Client: My target is a THAP4-like heme-binding beta-barrel domain-containing protein from Bacteroidota, possibly one domain of it: MKRLQGIHKAHIPNPALNELGKLVGQWTTASTHPAVPNKVLAGKSSFEWIEGGAFLKWYLEVEEEGFPVGIGIFGSDDATGELFMLYFDERKISRKYEVSVNGNVVKWWRNVSGFSQRYSWTIKGDGNTILGKGELCEDGETWGKDLDQTFTRVK

The starting binder is a nanobody: AVQLQASGGGFVQPGGSLRLSCAASGFALRFYPVGWFRQAPGKEREFVSAIDHVDGSTYYADSVKGRFTISRDNSKNTVYLQMNSLRAEDTATYYCARAYSGVIFVPGNEGYYDVWGQGTQVTVSS

The two are predicted to dock like this:
């Protein structure tokens, strides 16, 4: 049986992921991290629909040596409708993050005793800037700075 | 408080052995790479050994390969450095340190370590 040559591919996003469509496109990033104090790190990210809109793929890199290139795949649990992101990077890590979208704020987090992470992306009103904050909790009570990023859309 | 406590140093004759311990408190060591560094009087601090938490890979300076073994016991929240066949040039203050989890681990890059233990003295003398 011959595959259709892309004519059948739907460009309509998975309805459960629709609100993440605000992220789609190419972005430059400016980041800060405690490992490199007093330095703003240049990088880039892209978000694109894959498998005809079934999933949203995030590609990220920081141009500073020593920071990993990574990918994230956003999906939804077909039984519960809950959003998640599967994340992979050069450190050989694989993580599943829970995801929520409320208005212009995308949150993703992972609760692991001794190493909990939480991130927020706030999409500004013009859709061309995302303010990202990341935090780490090691002791179950105190949240410290992890990776902060400002995304600026490439036109 | 996030802390590392290095211990197990002492006086030993050439050819002898010592086991250093690096005990962590205030955080779970299993989520972080750990390295050992040493500094002899009048010299710059140098890399000795490290262990990566993700895949358990171990790293050694050329000067200690085959004589030193690093290991990790997550149930005791402790990393060990077994030092065998000790030589006079191994005399130094030994420091353990935790690396940032969010960067690609480069064992010898001191700038990527954010928590440092107080040193423990190792003296090898005939």
């Amino acid at each position: 049986m011959k595959r259709l040559q892309g004519i059948h591919k739907a460009h309509i996003p998975n309805p459960a992921l629709n609100e993440l469509g605000k992220l789609v496109g190419q972005w430059t990033t400016a980041s800060t991290h405690p490992a490199v104090p007093n330095k703003v790190l240049a990088g880039k990210s892209s978000f694109e629909w894959i498998e005809g809109g079934a999933f949203l793929k995030w590609y990220l890199e920081v141009e500073e040596e020593g920071f990993p290139v990574g990918i994230g795949i956003f999906g939804s649990d077909d039984a519960t409708g809950e959003l998640f992101m599967l994340y992979f990077d050069e450190r050989k890590i694989s993580r599943k993050y829970e995801v929520s979208v409320n208005g212009n704020v995308v949150k993703w987090w992972r609760n692991v005793s001794g190493f909990s992470q939480r991130y927020s992306w706030t999409i500004k009103g013009d859709g061309n800037t995302i303010l990202g904050k990341g935090e780490l909790c090691e002791d179950g009570e105190t949240w410290g700075k992890d990776l902060d990023q400002t995304f600026t859309r490439v036109k | 408080a996030v802390q590392l406590q290095a211990s197990g140093g002492g006086f030993v004759q050439p050819g002898g052995s010592l086991r250093l311990s690096c005990a962590a408190s205030g955080f779970a060591l299993r989520f972080y790479p750990v390295g050992w560094f040493r500094q002899a009087p009048g010299k710059e601090r140098e890399f000795v050994s490290a262990i990566d938490h993700v895949d358990g890979s171990t790293y050694y300076a050329d000067s200690v390969k085959g004589r030193f073994t690093i290991s990790r016991d997550n149930s005791k929240n402790t990393v060990y450095l077994q030092m065998n066949s000790l030589r006079a040039e191994d005399t130094a203050t030994y420091y353990c340190a935790r690396a940032y989890s969010g960067v690609i681990f480069v064992p010898g890059n001191e700038g990527y370590y954010d928590v440092w233990g107080q040193g423990t003295q190792v003296t090898v003398s005939s």

How does it sit?

Consultant: With each chain numbered sequentially, CDR1's Phe31 and Tyr32 lie against target Phe115, while CDR2's Val54 and Asp55 meet target Lys92. In CDR3, Arg98 pairs with target Glu138, Tyr100 rests on target Pro34 and Ala35, and Val103, Ile104 and Tyr112 line the target loop around Gly66. These structures, and every gain, loss or tie, are computed rather than measured.

Client: What do Ala99 to Ile, Ile104 to Lys and Gly108 to Asp do in CDR3?

Consultant: Predicted binding is stronger, so this mutant becomes the parent for further substitutions. Lys104 keeps isoleucine's packing and backbone hydrogen bond with target Gly66, adding a salt bridge to target Glu90 and a hydrogen bond to the target's Glu65 backbone. Binder positions 99 and 108 make no steady contact before or after, so lysine is the likeliest contributor, though it is not isolated here.

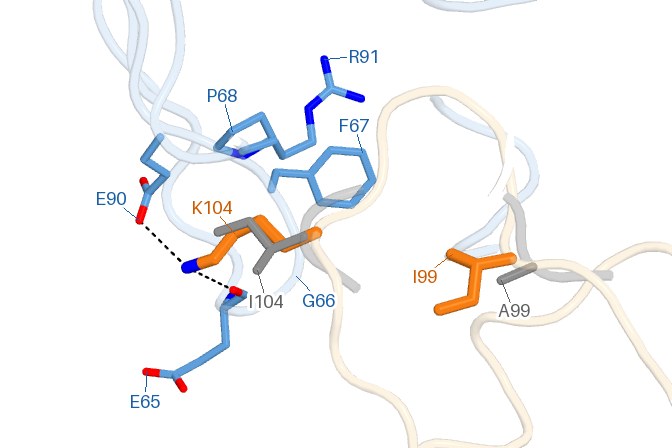
Ile104 to Lys and Ala99 to Ile, with target Glu65 and Glu90; old side chains are gray, new ones orange and target residues blue. Throughout, dashed lines are the polar contacts of just the one model drawn; the text counts only contacts that most of the models share.

Client: And Phe27 to Trp in CDR1?

Consultant: It scores level with the parent, which stays. Phenylalanine lies against target Glu138, whereas tryptophan only grazes it, suggesting this packing matters little.

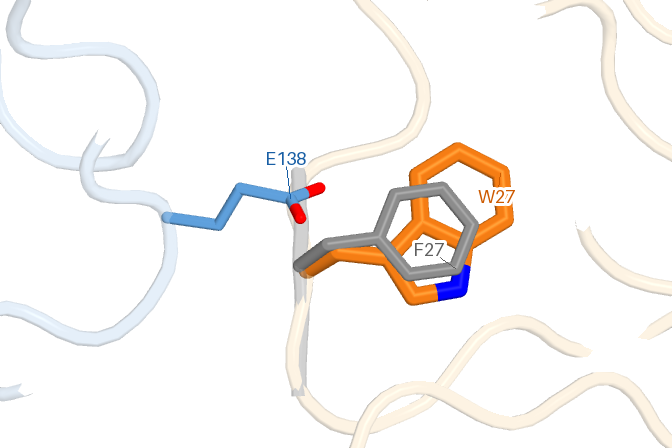
Phe27 to Trp, with target Glu138.

Client: What about Phe31 to Tyr, Val54 to Gln, Val103 to Tyr and Lys104 to Asp?

Consultant: That mutant scores far below the parent. Asp104 replaces the salt bridge with a negative charge near target Glu90, probably a repulsion. Tyr31 trades packing on target Val112 for a hydrogen bond to the target's Ser113 backbone, Gln54 stays on target Lys92, and Tyr103 spreads onto target Val36 and Gly66. Any of them could share the blame.

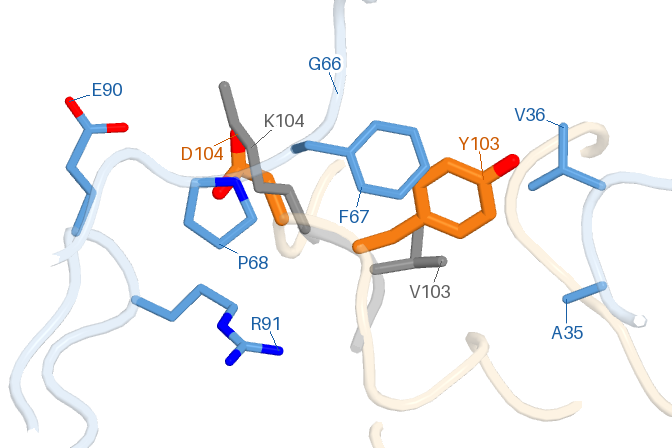
Lys104 to Asp and Val103 to Tyr, with target Val36, Phe67 and Glu90.

Client: Tyr100 to Gln?

Consultant: Predicted binding is essentially unchanged, and tyrosine stays. Its packing across target His33, Pro34 and Ala35 shrinks to Ala35 alone, while the hydrogen bond moves from the Pro34 backbone to that of Ala35. The ring seems dispensable.

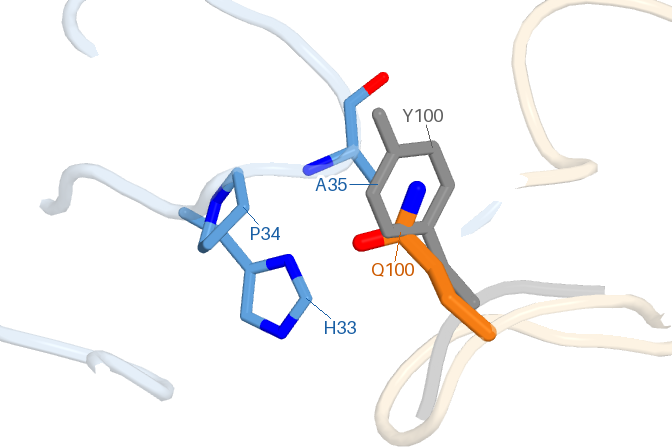
Tyr100 to Gln, with target His33, Pro34 and Ala35.

Client: How does Arg98 to His fare?

Consultant: It underperforms in silico. The salt bridge to target Glu138 disappears, along with binder Phe27's packing there. Histidine, shorter and mostly neutral, is probably unable to hold that carboxylate.

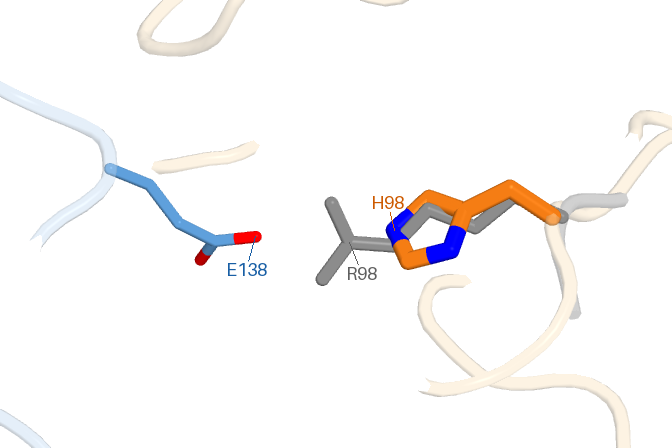
Arg98 to His, with target Glu138.

Client: Lys104 to Glu?

Consultant: This is expected to reduce affinity. Glutamate keeps the backbone bond with target Gly66, but loses the bond to target Glu65 and faces target Glu90 with a like charge. Binder Tyr100 also lets go of target Pro34.

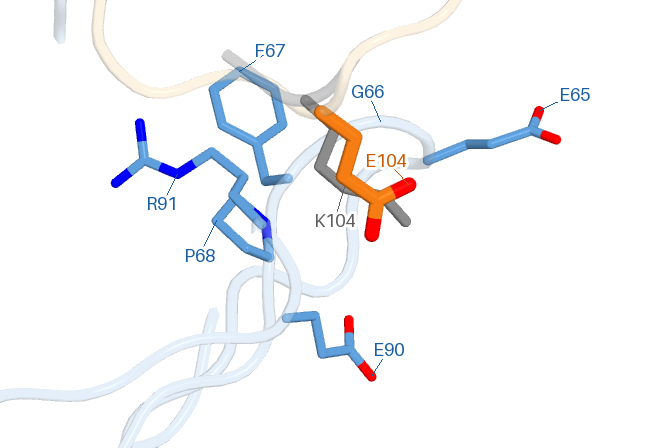
Lys104 to Glu, with target Glu65, Gly66 and Glu90.

Client: And Lys104 to Asp alone?

Consultant: Predicted binding is weaker. The shorter acid still lies along target Gly66, Phe67 and Pro68, but likewise exchanges attraction to target Glu90 for likely repulsion.

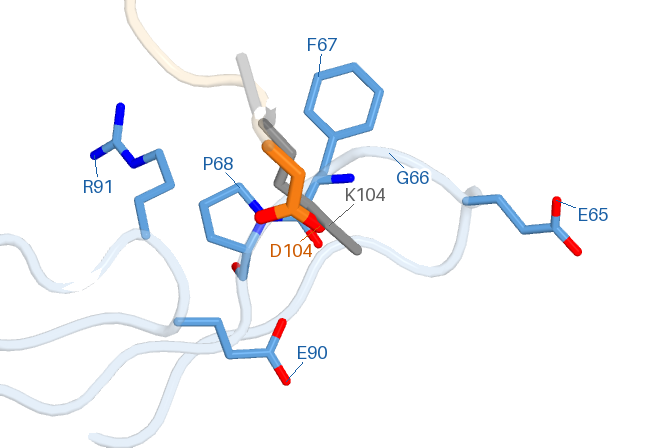
Lys104 to Asp, with target Phe67, Pro68 and Glu90.

Client: What about the reversion, Lys104 to Ile?

Consultant: It scores below the parent. Isoleucine retains the packing around target Gly66 but loses the links to target Glu65 and Glu90. Since a neutral residue also falls short, lysine appears to contribute something beyond avoiding repulsion, which supports its role in the first mutant.

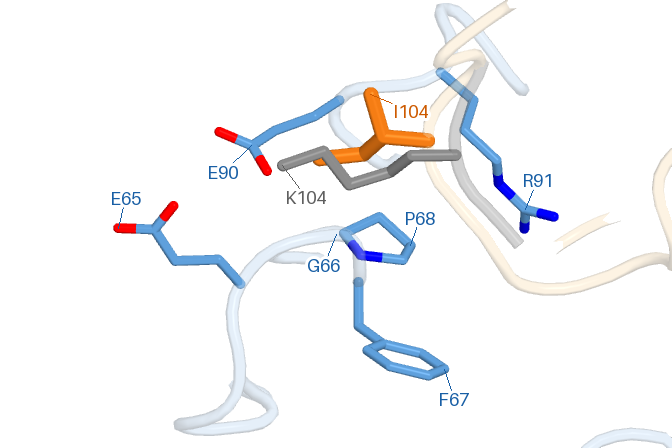
Lys104 to Ile, with target Glu65, Gly66 and Glu90.

Client: Ala28 to Thr, Ser101 to Gly and Lys104 to Tyr?

Consultant: Together they underperform in silico. Tyr104 lies against target Glu90 but offers no charge to pair with it. Gly101 gives up serine's backbone bond to target His33 and firm contact with target Phe115, while Thr28 merely brushes target Gly114. The individual costs cannot be separated.

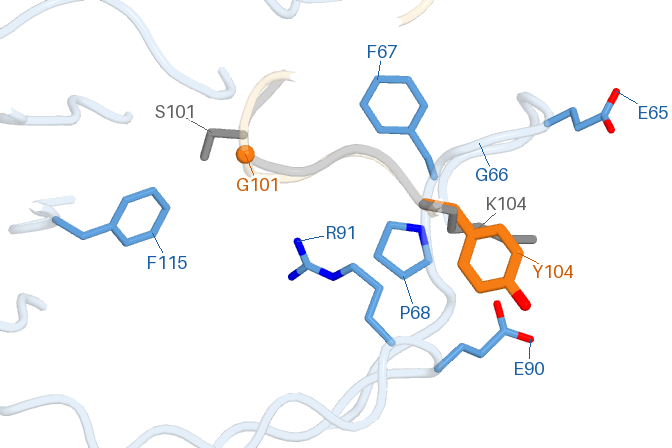
Lys104 to Tyr and Ser101 to Gly, with target Glu90 and Phe115.

Client: What does Ser101 to Glu do?

Consultant: It ties with the parent in silico and is not kept. Glutamate preserves serine's contacts, reaches target Leu136 and forms salt bridges with target Arg91 and Arg95. However, it also approaches target Asp146, and that repulsion, with the cost of shedding water, may cancel the gain.

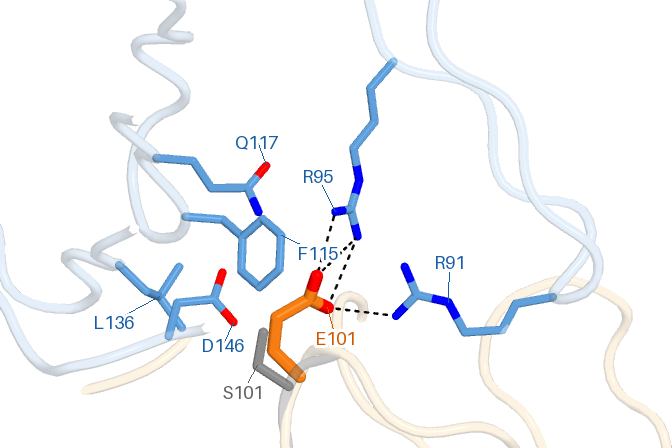
Ser101 to Glu, with target Arg91, Arg95 and Asp146.

Client: Gly102 to Asp, Val103 to Asp and Tyr112 to Thr?

Consultant: Predicted binding is far weaker. The mutant cannot be placed reliably, so its contacts are unknown. In the parent, Val103 rests on target Phe67 and Tyr112 hydrogen-bonds to target Glu64. Adjacent acids plausibly suit this partly hydrophobic, partly acidic loop poorly.

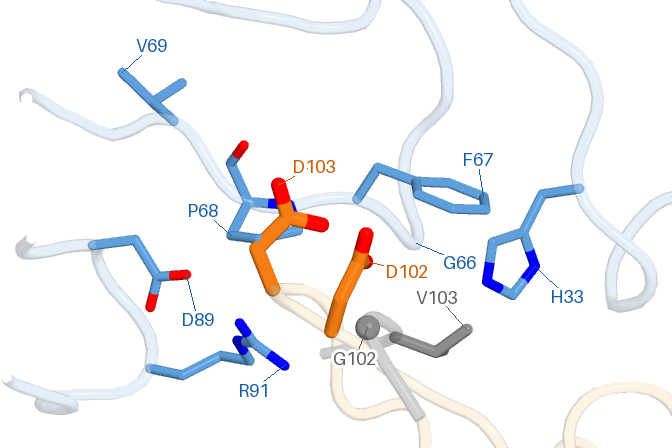
Val103 to Asp and Gly102 to Asp, overlaid on the parent's pose, with target Phe67, Asp89 and Arg91.

Client: How about Arg98 to His, Gly111 to Phe and Tyr112 to Leu?

Consultant: This combination is expected to reduce affinity sharply. His98 again loses target Glu138, and Phe111 finds no steady partner. Leu112 still touches target Gly66 but lacks tyrosine's hydrogen bonds to that backbone and to target Glu64, which may explain a larger drop than with His98 alone.

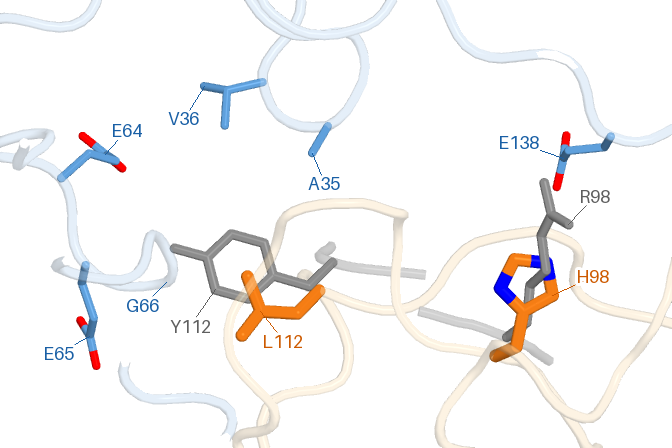
Tyr112 to Leu and Arg98 to His, with target Glu64, Gly66 and Glu138.

Client: Val103 to Ile?

Consultant: It outperforms the parent in silico and takes its place. Valine meets only target Phe67, whereas isoleucine also reaches target His33, Ala35 and Gly66. The extra carbon seems to fill space between the two target loops.

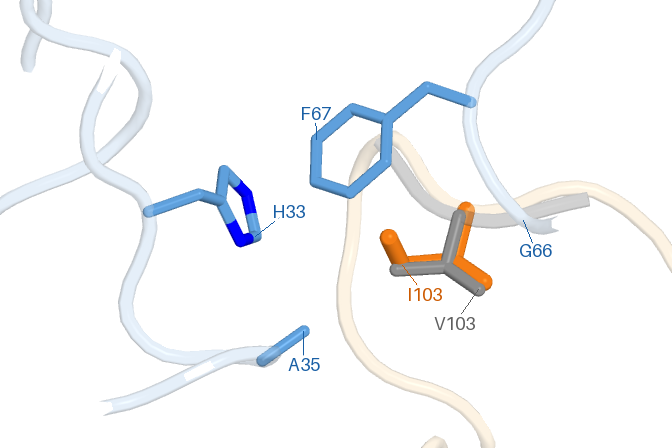
Val103 to Ile, with target His33, Ala35, Gly66 and Phe67.

Client: And Ala28 to Thr, Gly56 to Asp, Phe105 to Leu and Val106 to Ile?

Consultant: They are expected to enhance affinity, and all carry forward. Ile106 settles against target Glu65, which valine only skims. Thr28 grazes target Gly114, and binder positions 56 and 105 still lack steady contacts. Binder Lys104 and Tyr112 gain packing on target Arg91 and Glu64, respectively. CDR3 may fit more snugly, but no single substitution can take the credit.

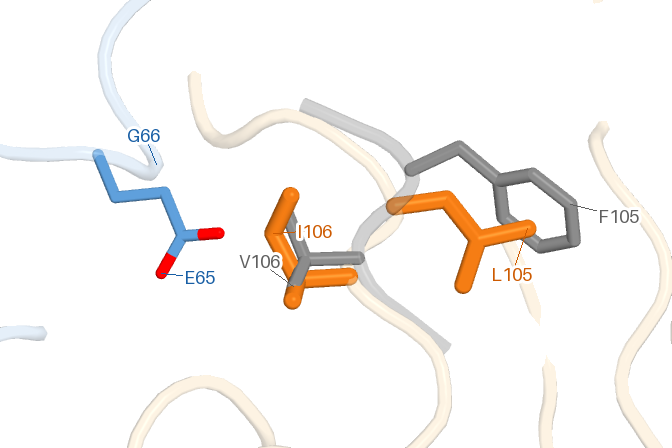
Val106 to Ile and Phe105 to Leu, with target Glu65 and Gly66.

Client: What happens with Ile103 to Ser?

Consultant: The mutant scores below the parent. Serine hydrogen-bonds to the target's Gly66 backbone but gives up isoleucine's packing across both loops, apparently a poor trade.

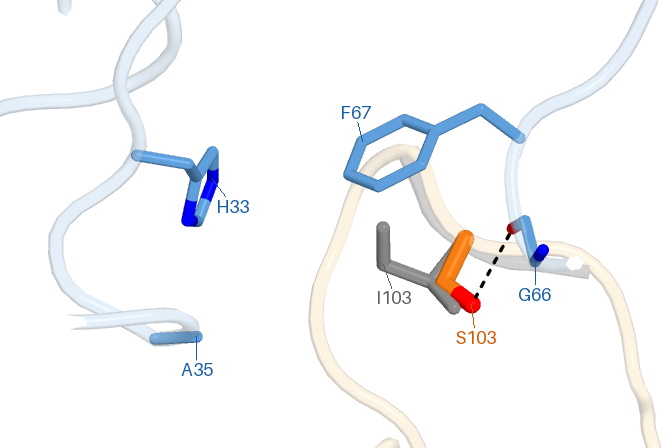
Ile103 to Ser, with target His33, Ala35, Gly66 and Phe67.

Client: Phe31 to Asp, Val54 to Leu, Lys104 to His and Tyr112 to Ile?

Consultant: These underperform badly in silico, and the pose is too uncertain to read. They remove the ring resting on target Phe115, the charge paired with target Glu90 and the tyrosine bonded to target Glu64, so several losses may add up.

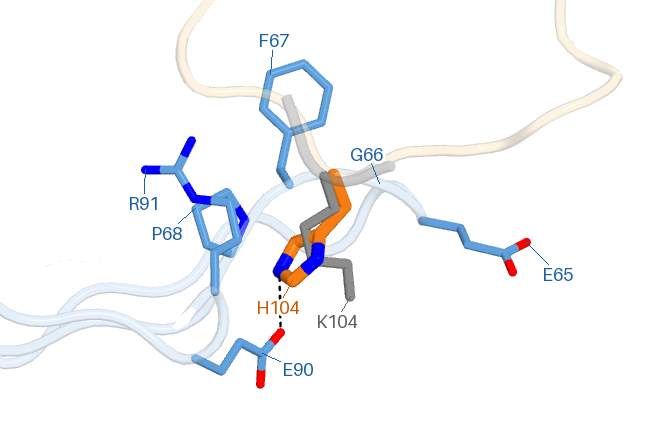
Lys104 to His, with target Glu65, Glu90 and Arg91.

Client: What about Gly102 to Ser, Lys104 to Ile and Ile106 to Val?

Consultant: Predicted binding is much weaker. Ile104 keeps only its contact with target Arg91, losing the salt bridge and even the backbone bond with target Gly66. Ser102, like glycine, makes only glancing contacts, and Val106 stays on target Glu65. Replacing glycine might reshape CDR3, but that substitution is not isolated.

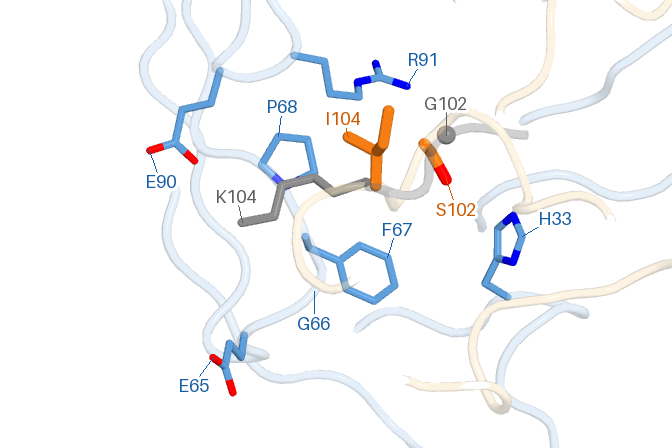
Lys104 to Ile and Gly102 to Ser, with target Gly66, Glu90 and Arg91.

Client: Which design comes out best?

Consultant: It carries Ala28 to Thr, Gly56 to Asp, Ala99 to Ile, Val103 to Ile, Ile104 to Lys, Phe105 to Leu, Val106 to Ile and Gly108 to Asp. It scores far above the start, with a confidently predicted interface. Its sequence is: AVQLQASGGGFVQPGGSLRLSCAASGFTLRFYPVGWFRQAPGKEREFVSAIDHVDDSTYYADSVKGRFTISRDNSKNTVYLQMNSLRAEDTATYYCARIYSGIKLIPDNEGYYDVWGQGTQVTVSS

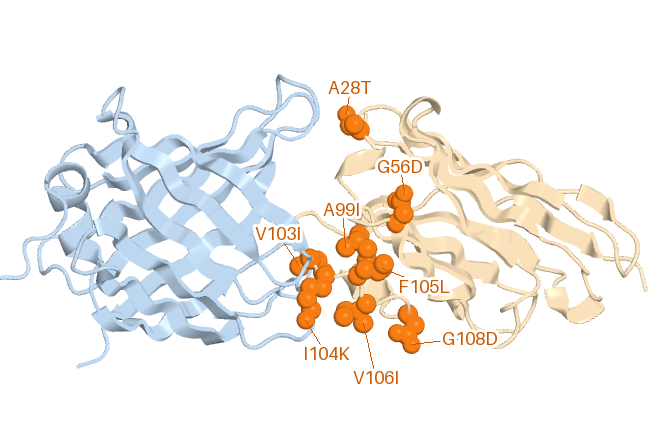
The final complex, target pale blue and binder pale orange, with side chains that differ from the start as orange spheres.

Client: So what does this target want from a binder?

Consultant: The predictions favor a CDR3 that pairs positive charges with the target's acids: Lys104 with target Glu90, and Arg98 with target Glu138. They also favor a medium-sized hydrophobic side chain, Ile103, between target His33 and Phe67.

Binder Tyr112's hydrogen bonds, Ile106's packing and Phe31's ring look useful, though the evidence comes only from combined substitutions. Binder Tyr32 and Asp55 hold target Glu138 and Lys92 but remain untested. There is more freedom at binder positions 27, 100 and 101, which tolerate Trp, Gln and Glu, respectively.

The predictions argue against acidic or neutral replacements for Lys104, histidine at 98 and a small polar residue at 103. Less certainly, they also discourage acids at 102 and 103.